User: The nanobody covers one face of its target, a PqqD family protein from Treponema pedis: mostly helix, with a strand edge and some loop beside it. What is that surface like, given these two sequences?
Target: MNLKEYVLFRFEEKLNETCLIFDLKNYKCYTVGKDEYIILKGIQDNQPMKYLASMLKHSYENYTQSEIEHKIKTFIDELVNLDLIEV
Starting nanobody: QVQLQESGGGLVQPGGSLRLSCAASGRTFRTYTMGWFRQAPGKGREFVASITASDGYTDYTDSVKGRFTISRDNAKNTMYLQMNNLKPEDTATYYCARVRPLDLKITAEQADHWGQGTQVTVSS

Advisor: It is greasy in the middle and charged around the rim. Target residues Tyr30, Ile39, Phe75, Leu79 and Leu82 offer hydrophobic surface, while Asp35, Glu36, Asp77 and Glu78 bring negative charge and His70, Lys71 and Lys73 can bring positive. The nanobody's CDR3 lies over the greasy part, and its CDR2 reaches towards His70, Lys71 and Tyr63. Binder numbers simply count along the chain shown, not by an antibody scheme. All structures and binding effects here are computed predictions; none has been measured.

User: Start with Y57F plus Q110N. Tyr57, in CDR2, lies against target His70; Gln110, late in CDR3, has no steady contact. Is this variant predicted to be worse at binding than the parent?

Advisor: No, it is predicted to be far better, so it becomes the new parent. Phe57 still lies against His70, and Asn110 still touches nothing steadily. The contacts don't explain the gain, and the pair can't be split into separate credits.

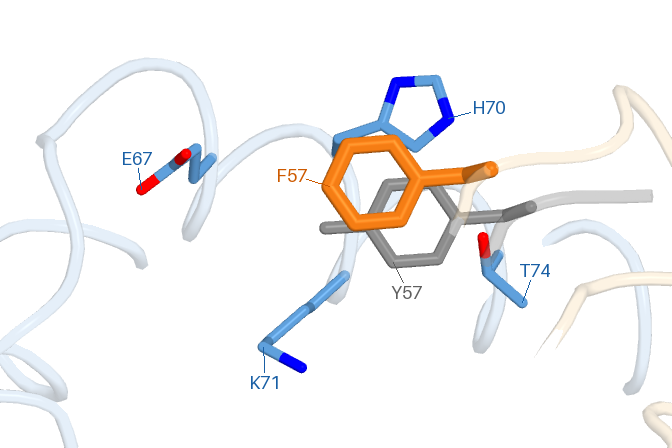
Y57F, with the old side chain in gray, the new one in orange and target residues Glu67, His70, Lys71 and Thr74 in blue. In every panel, a dashed line is a polar contact in that particular model; the text goes by what most predictions agree on, which may be fewer bonds.

User: Next, L102Y with L104F, both in CDR3. Leu102 packs among Tyr30, Phe75, Glu78, Leu79 and Leu82, and its backbone hydrogen-bonds to Glu78. Leu104 covers Asp35, Glu36, Ile39 and Lys71, with a backbone hydrogen bond to Glu36. Which way should predicted binding move?

Advisor: Sharply downward. The prediction no longer settles on a reliable placement, so there are no new contacts to read. Two larger aromatic side chains may be too bulky for the space the leucines fill, but the variant doesn't show which matters more. The parent stays.

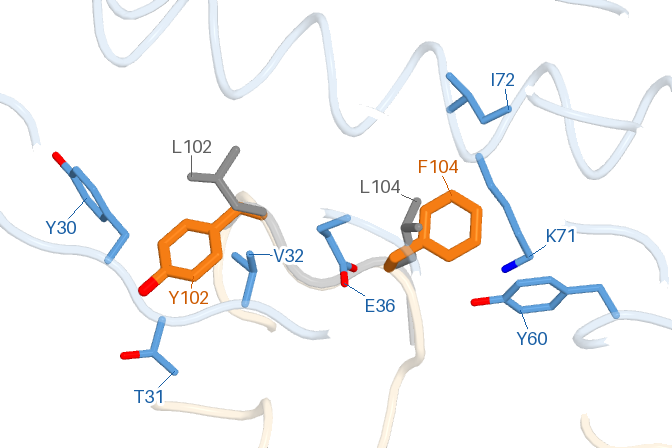
L102Y and L104F, near target residues Tyr30, Thr31, Val32, Glu36, Tyr60, Lys71 and Ile72.

User: If we introduce S54G and K105D, should we expect the binder to improve? Ser54 in CDR2 only grazes Asp77, and Lys105 in CDR3 rests on Tyr60.

Advisor: No, a large decline is predicted, again without a trustworthy pose. Lys105 sits in a region that includes the target's acidic Asp35, so turning its positive charge negative is a plausible cause. The glycine could contribute too. The parent is unchanged.

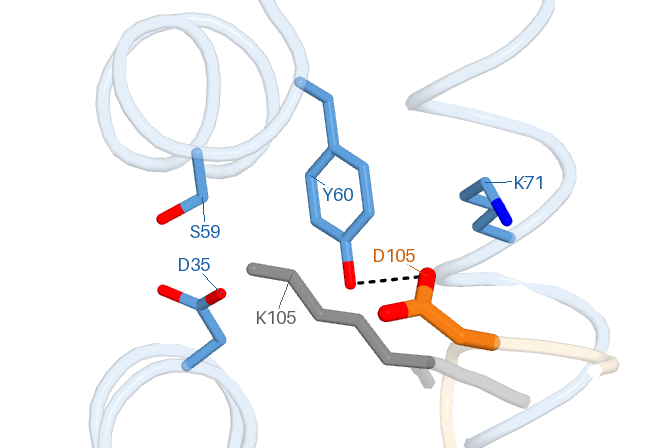
K105D, near target residues Asp35, Ser59, Tyr60 and Lys71.

User: True or false: L102I together with L104I strengthens predicted binding? Those are the same two CDR3 leucines, with the contacts already described.

Advisor: False; predicted binding gets much weaker, and no dependable pose emerges. Isoleucine is as greasy as leucine and the same size, but it branches closer to the backbone. That suggests side-chain shape matters here as well as hydrophobicity, at one or both positions. The parent carries on.

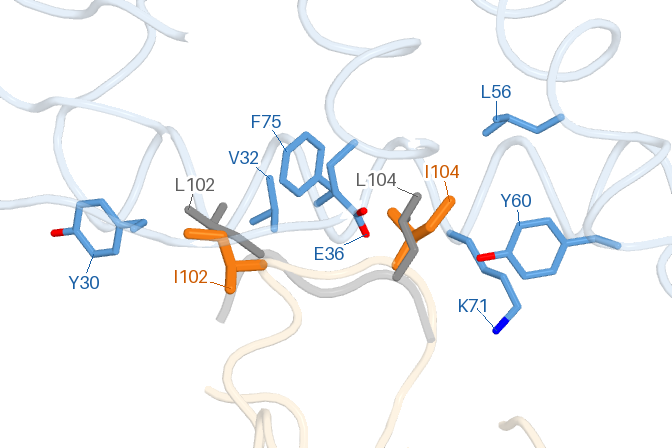
L102I and L104I, near target residues Tyr30, Val32, Glu36, Leu56, Tyr60, Lys71 and Phe75.

User: Now a single substitution, D55N. Asp55 is in CDR2 and hydrogen-bonds to His70. Would the complex be more or less stable?

Advisor: Much less stable, by prediction. Asn55 hydrogen-bonds to Thr74 and Asp77 instead of His70, and Pro101 comes to rest on Tyr30. Asparagine is nearly the same size as aspartate but uncharged, so the lost negative charge beside His70 is the likely problem. D55N is not kept.

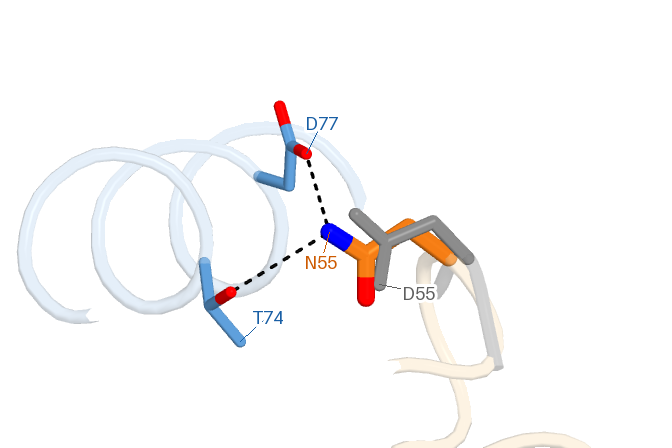
D55N, with the old binder laid onto the new pose, near target residues Thr74 and Asp77.

User: What about L104F alone? Leu104 still covers Asp35, Glu36, Ile39 and Lys71, and its backbone bonds to Glu36. Would this raise or lower predicted binding?

Advisor: Lower it, plainly though not drastically. Phe104 keeps the backbone bond and packs against Glu36, Ile39, Leu56, Tyr60, Lys71 and Ile72, but loses Asp35. Asp55 also ends up near Asp77, a like charge. The ring reaches more of the target without a predicted benefit, perhaps because it is too large to sit comfortably. Leucine stays in the parent.

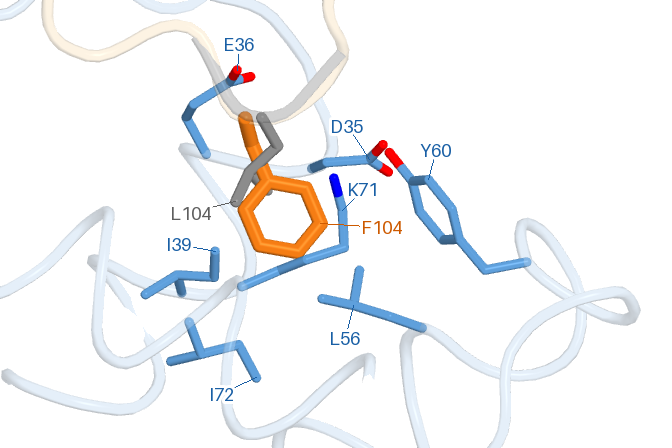
L104F, near target residues Asp35, Glu36, Ile39, Leu56, Tyr60, Lys71 and Ile72.

User: Between those leucines sits Asp103, whose negative charge is close to Glu36. Is the D103H variant predicted to bind worse than the parent?

Advisor: No, it is predicted to bind better, and it becomes the new parent. The His103 side chain hydrogen-bonds to the backbone of Thr31 and packs on Val32. Removing a negative charge from beside Glu36 probably helps as well.

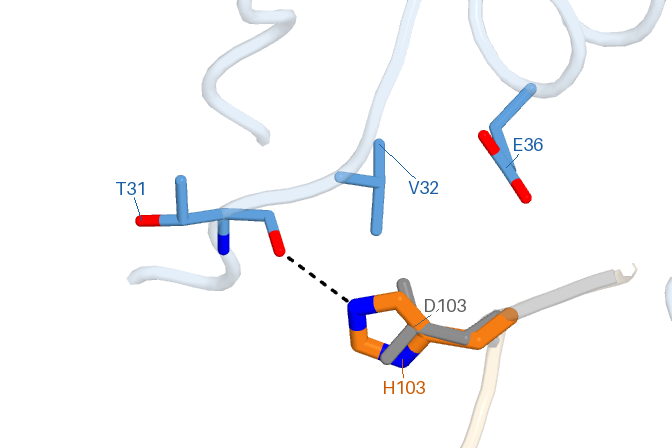
D103H, near target residues Thr31, Val32 and Glu36.

User: Take P101F plus H103S, both in CDR3. Pro101 rests on Leu82, and His103 has the Thr31 and Val32 contacts just described. What direction of change is predicted?

Advisor: Steeply downward. Phe101 lies against Glu78, while Ser103 only brushes Glu36 and Phe75. Leu104 gains contact with Phe75, but Leu102 loses its backbone bond to Glu78. Serine is probably too short to replace the histidine's contacts, though the two substitutions can't be judged apart. The parent holds.

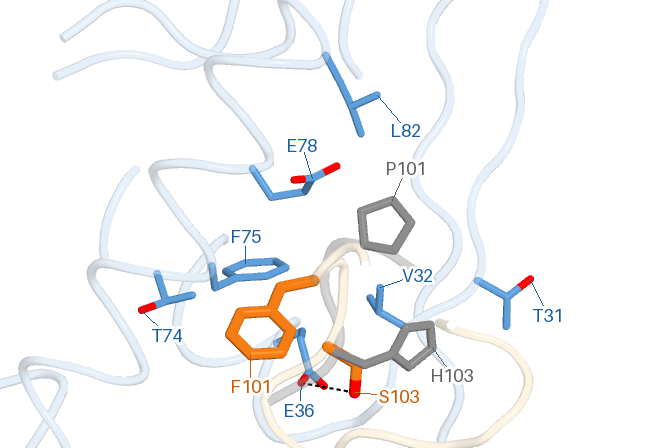
P101F and H103S, near target residues Thr31, Val32, Glu36, Thr74, Phe75, Glu78 and Leu82.

User: Should we expect improvement from S54K with L104W? Ser54 now hydrogen-bonds to Asp77 and packs on it; Leu104 keeps its usual contacts.

Advisor: No, a large decline is predicted. Yet the new contacts look generous: Lys54 forms a salt bridge with Asp77, and Trp104 spreads over Asp35, Glu36, Ile39, Leu56, Tyr60, Ile68, Lys71 and Ile72. Trp104 also hydrogen-bonds to Tyr60, and through its backbone to Glu36 and Lys71. Tryptophan's bulk may cost more than those contacts return, but the pair leaves that open. The parent is retained.

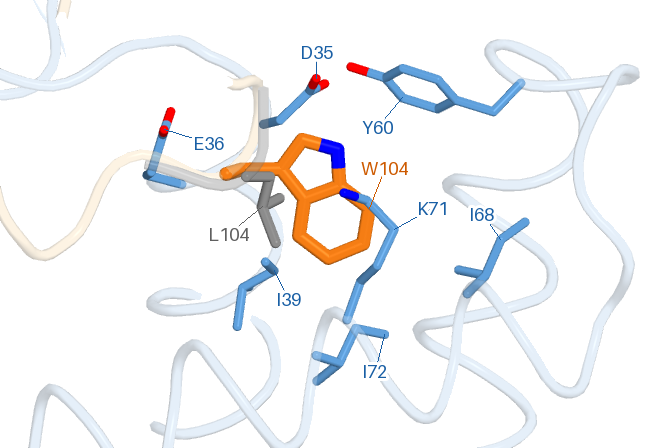
L104W, near target residues Asp35, Glu36, Ile39, Tyr60, Ile68, Lys71 and Ile72.

User: True or false: F57Q plus L102F strengthens predicted binding? Phe57 lies on His70, and Leu102 fills the patch around Tyr30, Phe75, Glu78, Leu79 and Leu82, with its backbone bond to Glu78.

Advisor: False; it is predicted to be far weaker, and the pose shifts. Gln57 has no steady contact, and Phe102 keeps only Phe75. Thr52 comes off Thr74, and Asp59 loses its hydrogen bond to Tyr63 and its salt bridge with Lys71. Glutamine lacks the aromatic face that rested on His70, which may be part of the cause. The parent remains.

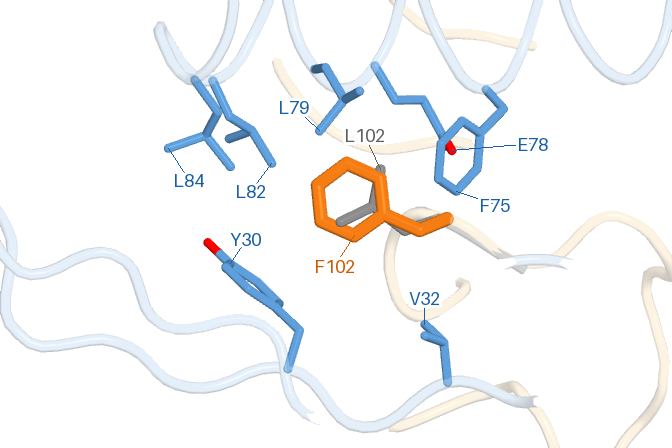
L102F, near target residues Tyr30, Val32, Phe75, Glu78, Leu79, Leu82 and Leu84.

User: With F57L and L102W at those same two positions, and the same parent contacts at stake, is the modelled complex more or less stable?

Advisor: Far less stable, with no pose reliable enough to interpret. Tryptophan may be too large for the space Leu102 occupies, while leucine at 57 is greasy but not aromatic. Either could be responsible. Neither is carried forward.

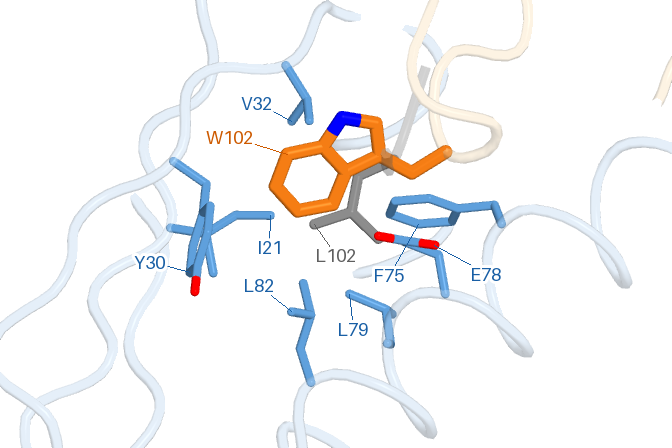
L102W, near target residues Ile21, Tyr30, Val32, Phe75, Glu78, Leu79 and Leu82.

User: Moving to CDR1, Arg30 has no steady contact with the target. Does R30S raise or lower predicted binding?

Advisor: Neither; it is predicted to leave binding about the same. Ser30 makes no steady contact either, which fits a position outside the interface. The parent keeps its arginine.

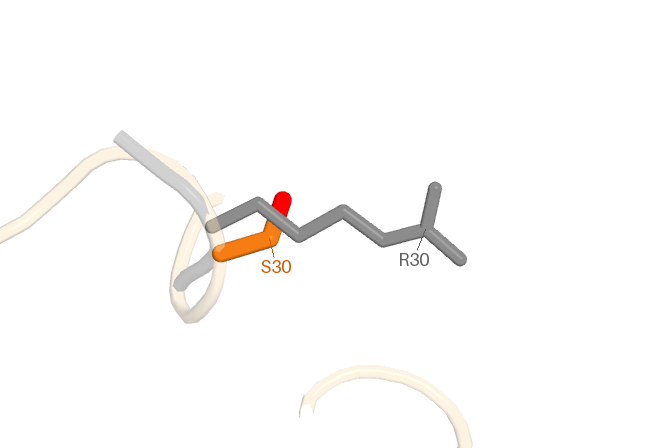
R30S, with no target residue close enough to be drawn.

User: D59Y comes with L102M. In CDR2, Asp59 hydrogen-bonds to and packs on Tyr63 and forms a salt bridge with Lys71; Leu102 is as before. Is this variant predicted to be worse than the parent?

Advisor: Yes, plainly worse. Tyr59 hydrogen-bonds to His70 and packs on Lys71. Met102 keeps its backbone bond to Glu78 and packs on Ile21, Tyr30, Phe75, Leu79 and Leu82. Leu104 gains Phe75 and a backbone bond to Lys71 but loses Asp35, and His103 leaves Val32. Losing the charge pairing with Lys71 is a likely cost, though methionine's share is unknown. The parent stands.

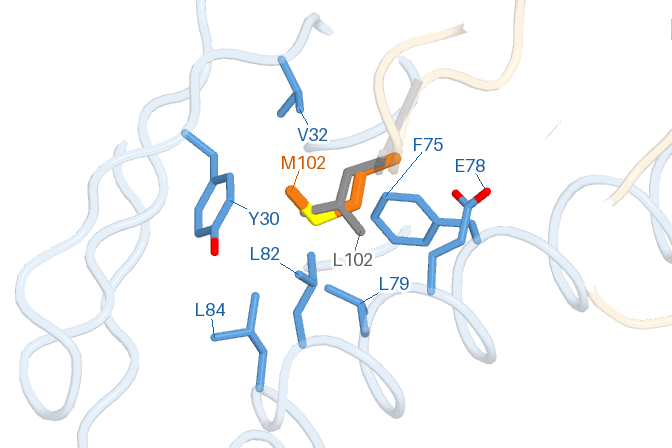
L102M, near target residues Tyr30, Val32, Phe75, Glu78, Leu79, Leu82 and Leu84.

User: Back in CDR2, D55S and F57S replace the aspartate bonded to His70 and the ring packed on it. Which direction does the prediction give?

Advisor: Strongly downward, with a shifted pose. Ser55 just grazes Asp77, and Ser57 has only slight contact with His70 and Thr74. Asp59 loses its hydrogen bond to Tyr63, and His103 its packing on Val32. Serine supplies neither the charge nor the ring, so His70 is probably poorly served. The parent is kept.

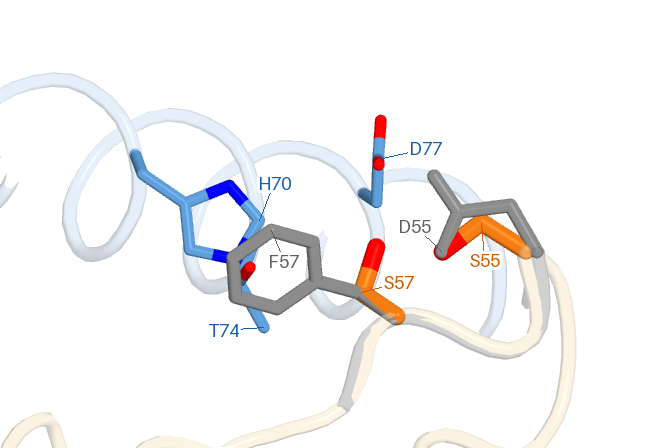
D55S and F57S, with the old binder laid onto the new pose, near target residues His70, Thr74 and Asp77.

User: If we introduce F57Y and T58P, should we expect improvement? Phe57 rests on His70; its CDR2 neighbour Thr58 has no steady contact.

Advisor: Yes, a plain improvement is predicted, and this variant becomes the parent. Tyr57 rests on His70 just as phenylalanine did, and Pro58 touches nothing steadily. The contacts don't account for the gain. Proline may stiffen the loop, but its effect isn't isolated here.

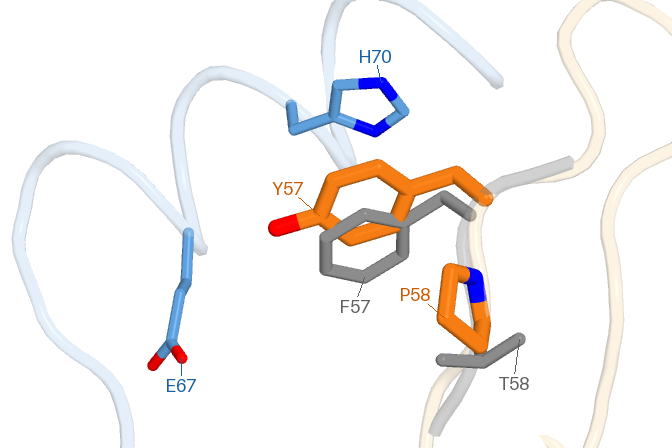
F57Y and T58P, near target residues Glu67 and His70.

User: True or false: D55L with Y57N strengthens predicted binding? Asp55 now has both a hydrogen bond to His70 and a salt bridge with Lys73, and Tyr57 packs on His70.

Advisor: False; predicted binding becomes far weaker. The pose moves, leaving Leu55 and Asn57 without steady contacts. Thr52 loses Thr74, and Ser54 loses Asp77. Leucine cannot pair with Lys73, a likely part of the loss. The parent doesn't change.

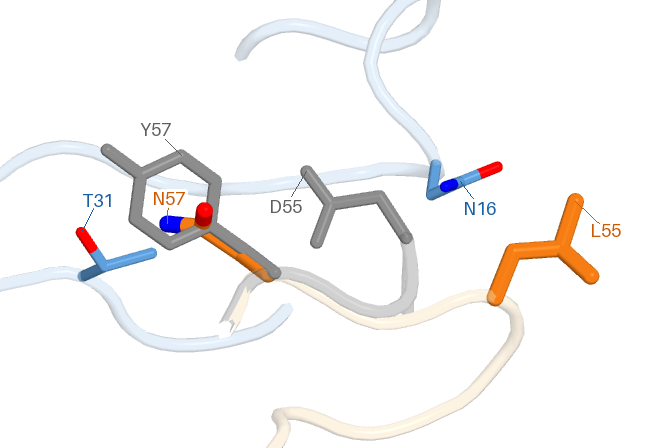
D55L and Y57N, with the old binder laid onto the new pose, near target residues Asn16 and Thr31.

User: Consider S54D plus L102N. Ser54 hydrogen-bonds to and packs on Asp77, and Leu102 sits in its greasy patch with the backbone bond to Glu78. Is the predicted complex more or less stable?

Advisor: Much less stable. Asp54 places a like charge near Asp77, and Asn102 makes only slight contact with Val32, Glu36, Phe75 and Glu78. The binder's Tyr60 gains a backbone hydrogen bond to target Tyr63, and its Asp62 bonds to and packs on Asn62. Against that, Thr52 loses Thr74, Asp55 loses its salt bridge with Lys73, and Pro101 loses Leu82. Charge repulsion at 54 and a polar side chain in a greasy patch both look unfavourable. The parent survives.

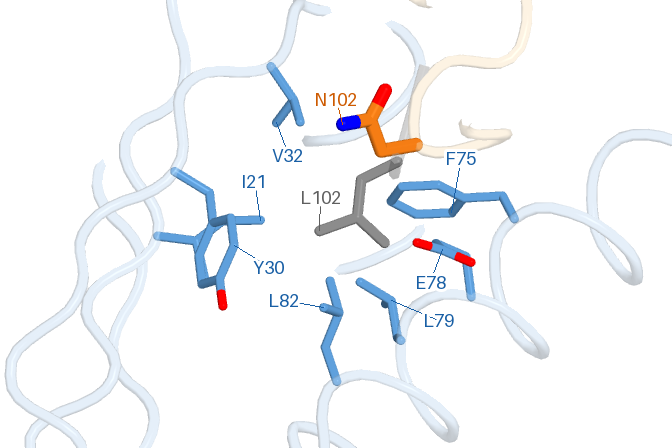
L102N, near target residues Ile21, Tyr30, Val32, Phe75, Glu78, Leu79 and Leu82.

User: And D59L with L104Y? Asp59 holds Tyr63 and Lys71; Leu104 covers Asp35, Glu36, Ile39 and Lys71 and has its backbone bond to Glu36. Would predicted binding rise or fall?

Advisor: It would fall a long way, and the modelled pose is too uncertain to read contacts from. Leucine at 59 can't form a salt bridge with Lys71, which may explain part of it; tyrosine's part at 104 is unresolved. The parent stays as it was.

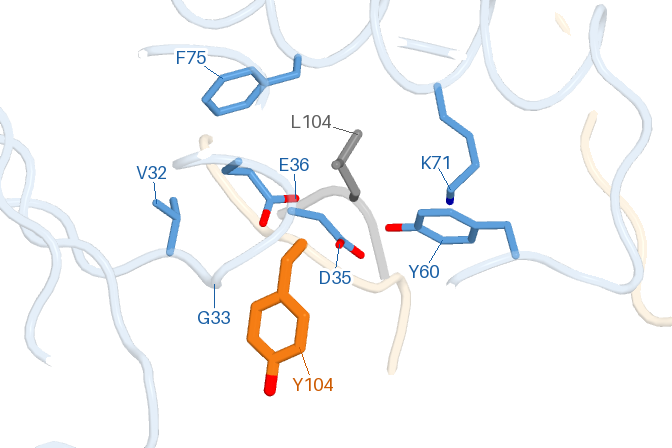
L104Y, near target residues Val32, Gly33, Asp35, Glu36, Tyr60, Lys71 and Phe75.

User: Which design is best overall, then?

Advisor: The parent that came out of F57Y plus T58P. It differs from the starting nanobody by T58P, D103H and Q110N, with Tyr57 back to its original identity, and it is predicted to bind far better than the start.
Best design: QVQLQESGGGLVQPGGSLRLSCAASGRTFRTYTMGWFRQAPGKGREFVASITASDGYPDYTDSVKGRFTISRDNAKNTMYLQMNNLKPEDTATYYCARVRPLHLKITAENADHWGQGTQVTVSS

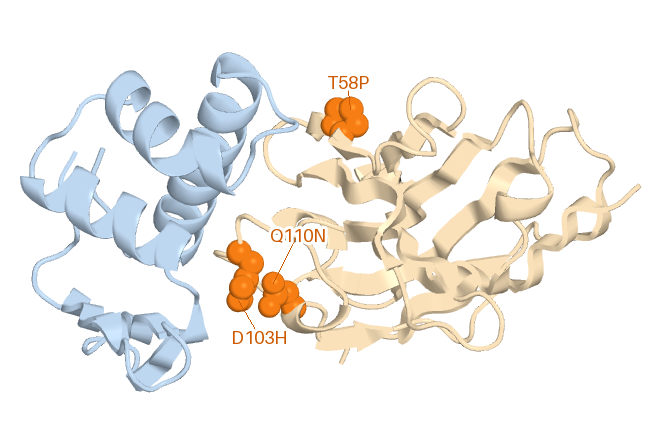
The whole final complex, with the target in pale blue, the binder in pale orange and the side chains that differ from the start as orange spheres.

User: So what does this target want from a binder?

Advisor: The predictions favor leucine at 102 and 104, the CDR3 core. At 104, phenylalanine alone is predicted to be worse, and every other replacement tried at either position came in a losing pair, so those verdicts are less certain. Bigger side chains, and even isoleucine, are best avoided there.

In CDR2, keep a negative charge at 55 for His70 and Lys73: asparagine alone is predicted to cost a great deal. Aspartate at 59 suits Tyr63 and Lys71, though its replacements were tested only in pairs. At 57, favor an aromatic ring over His70; both tyrosine and phenylalanine appear in improved variants, while the non-aromatic choices appear only in losing pairs. Serine at 54 is the safe choice beside Asp77, with the same caution about pairs.

At 103, histidine is favored over aspartate, which sits too near Glu36. Keeping Pro101 and Lys105 is sensible, but less firmly supported. Position 30 seems free to vary. Pro58 and Asn110 belong to improved variants without touching the target, so their individual value remains open.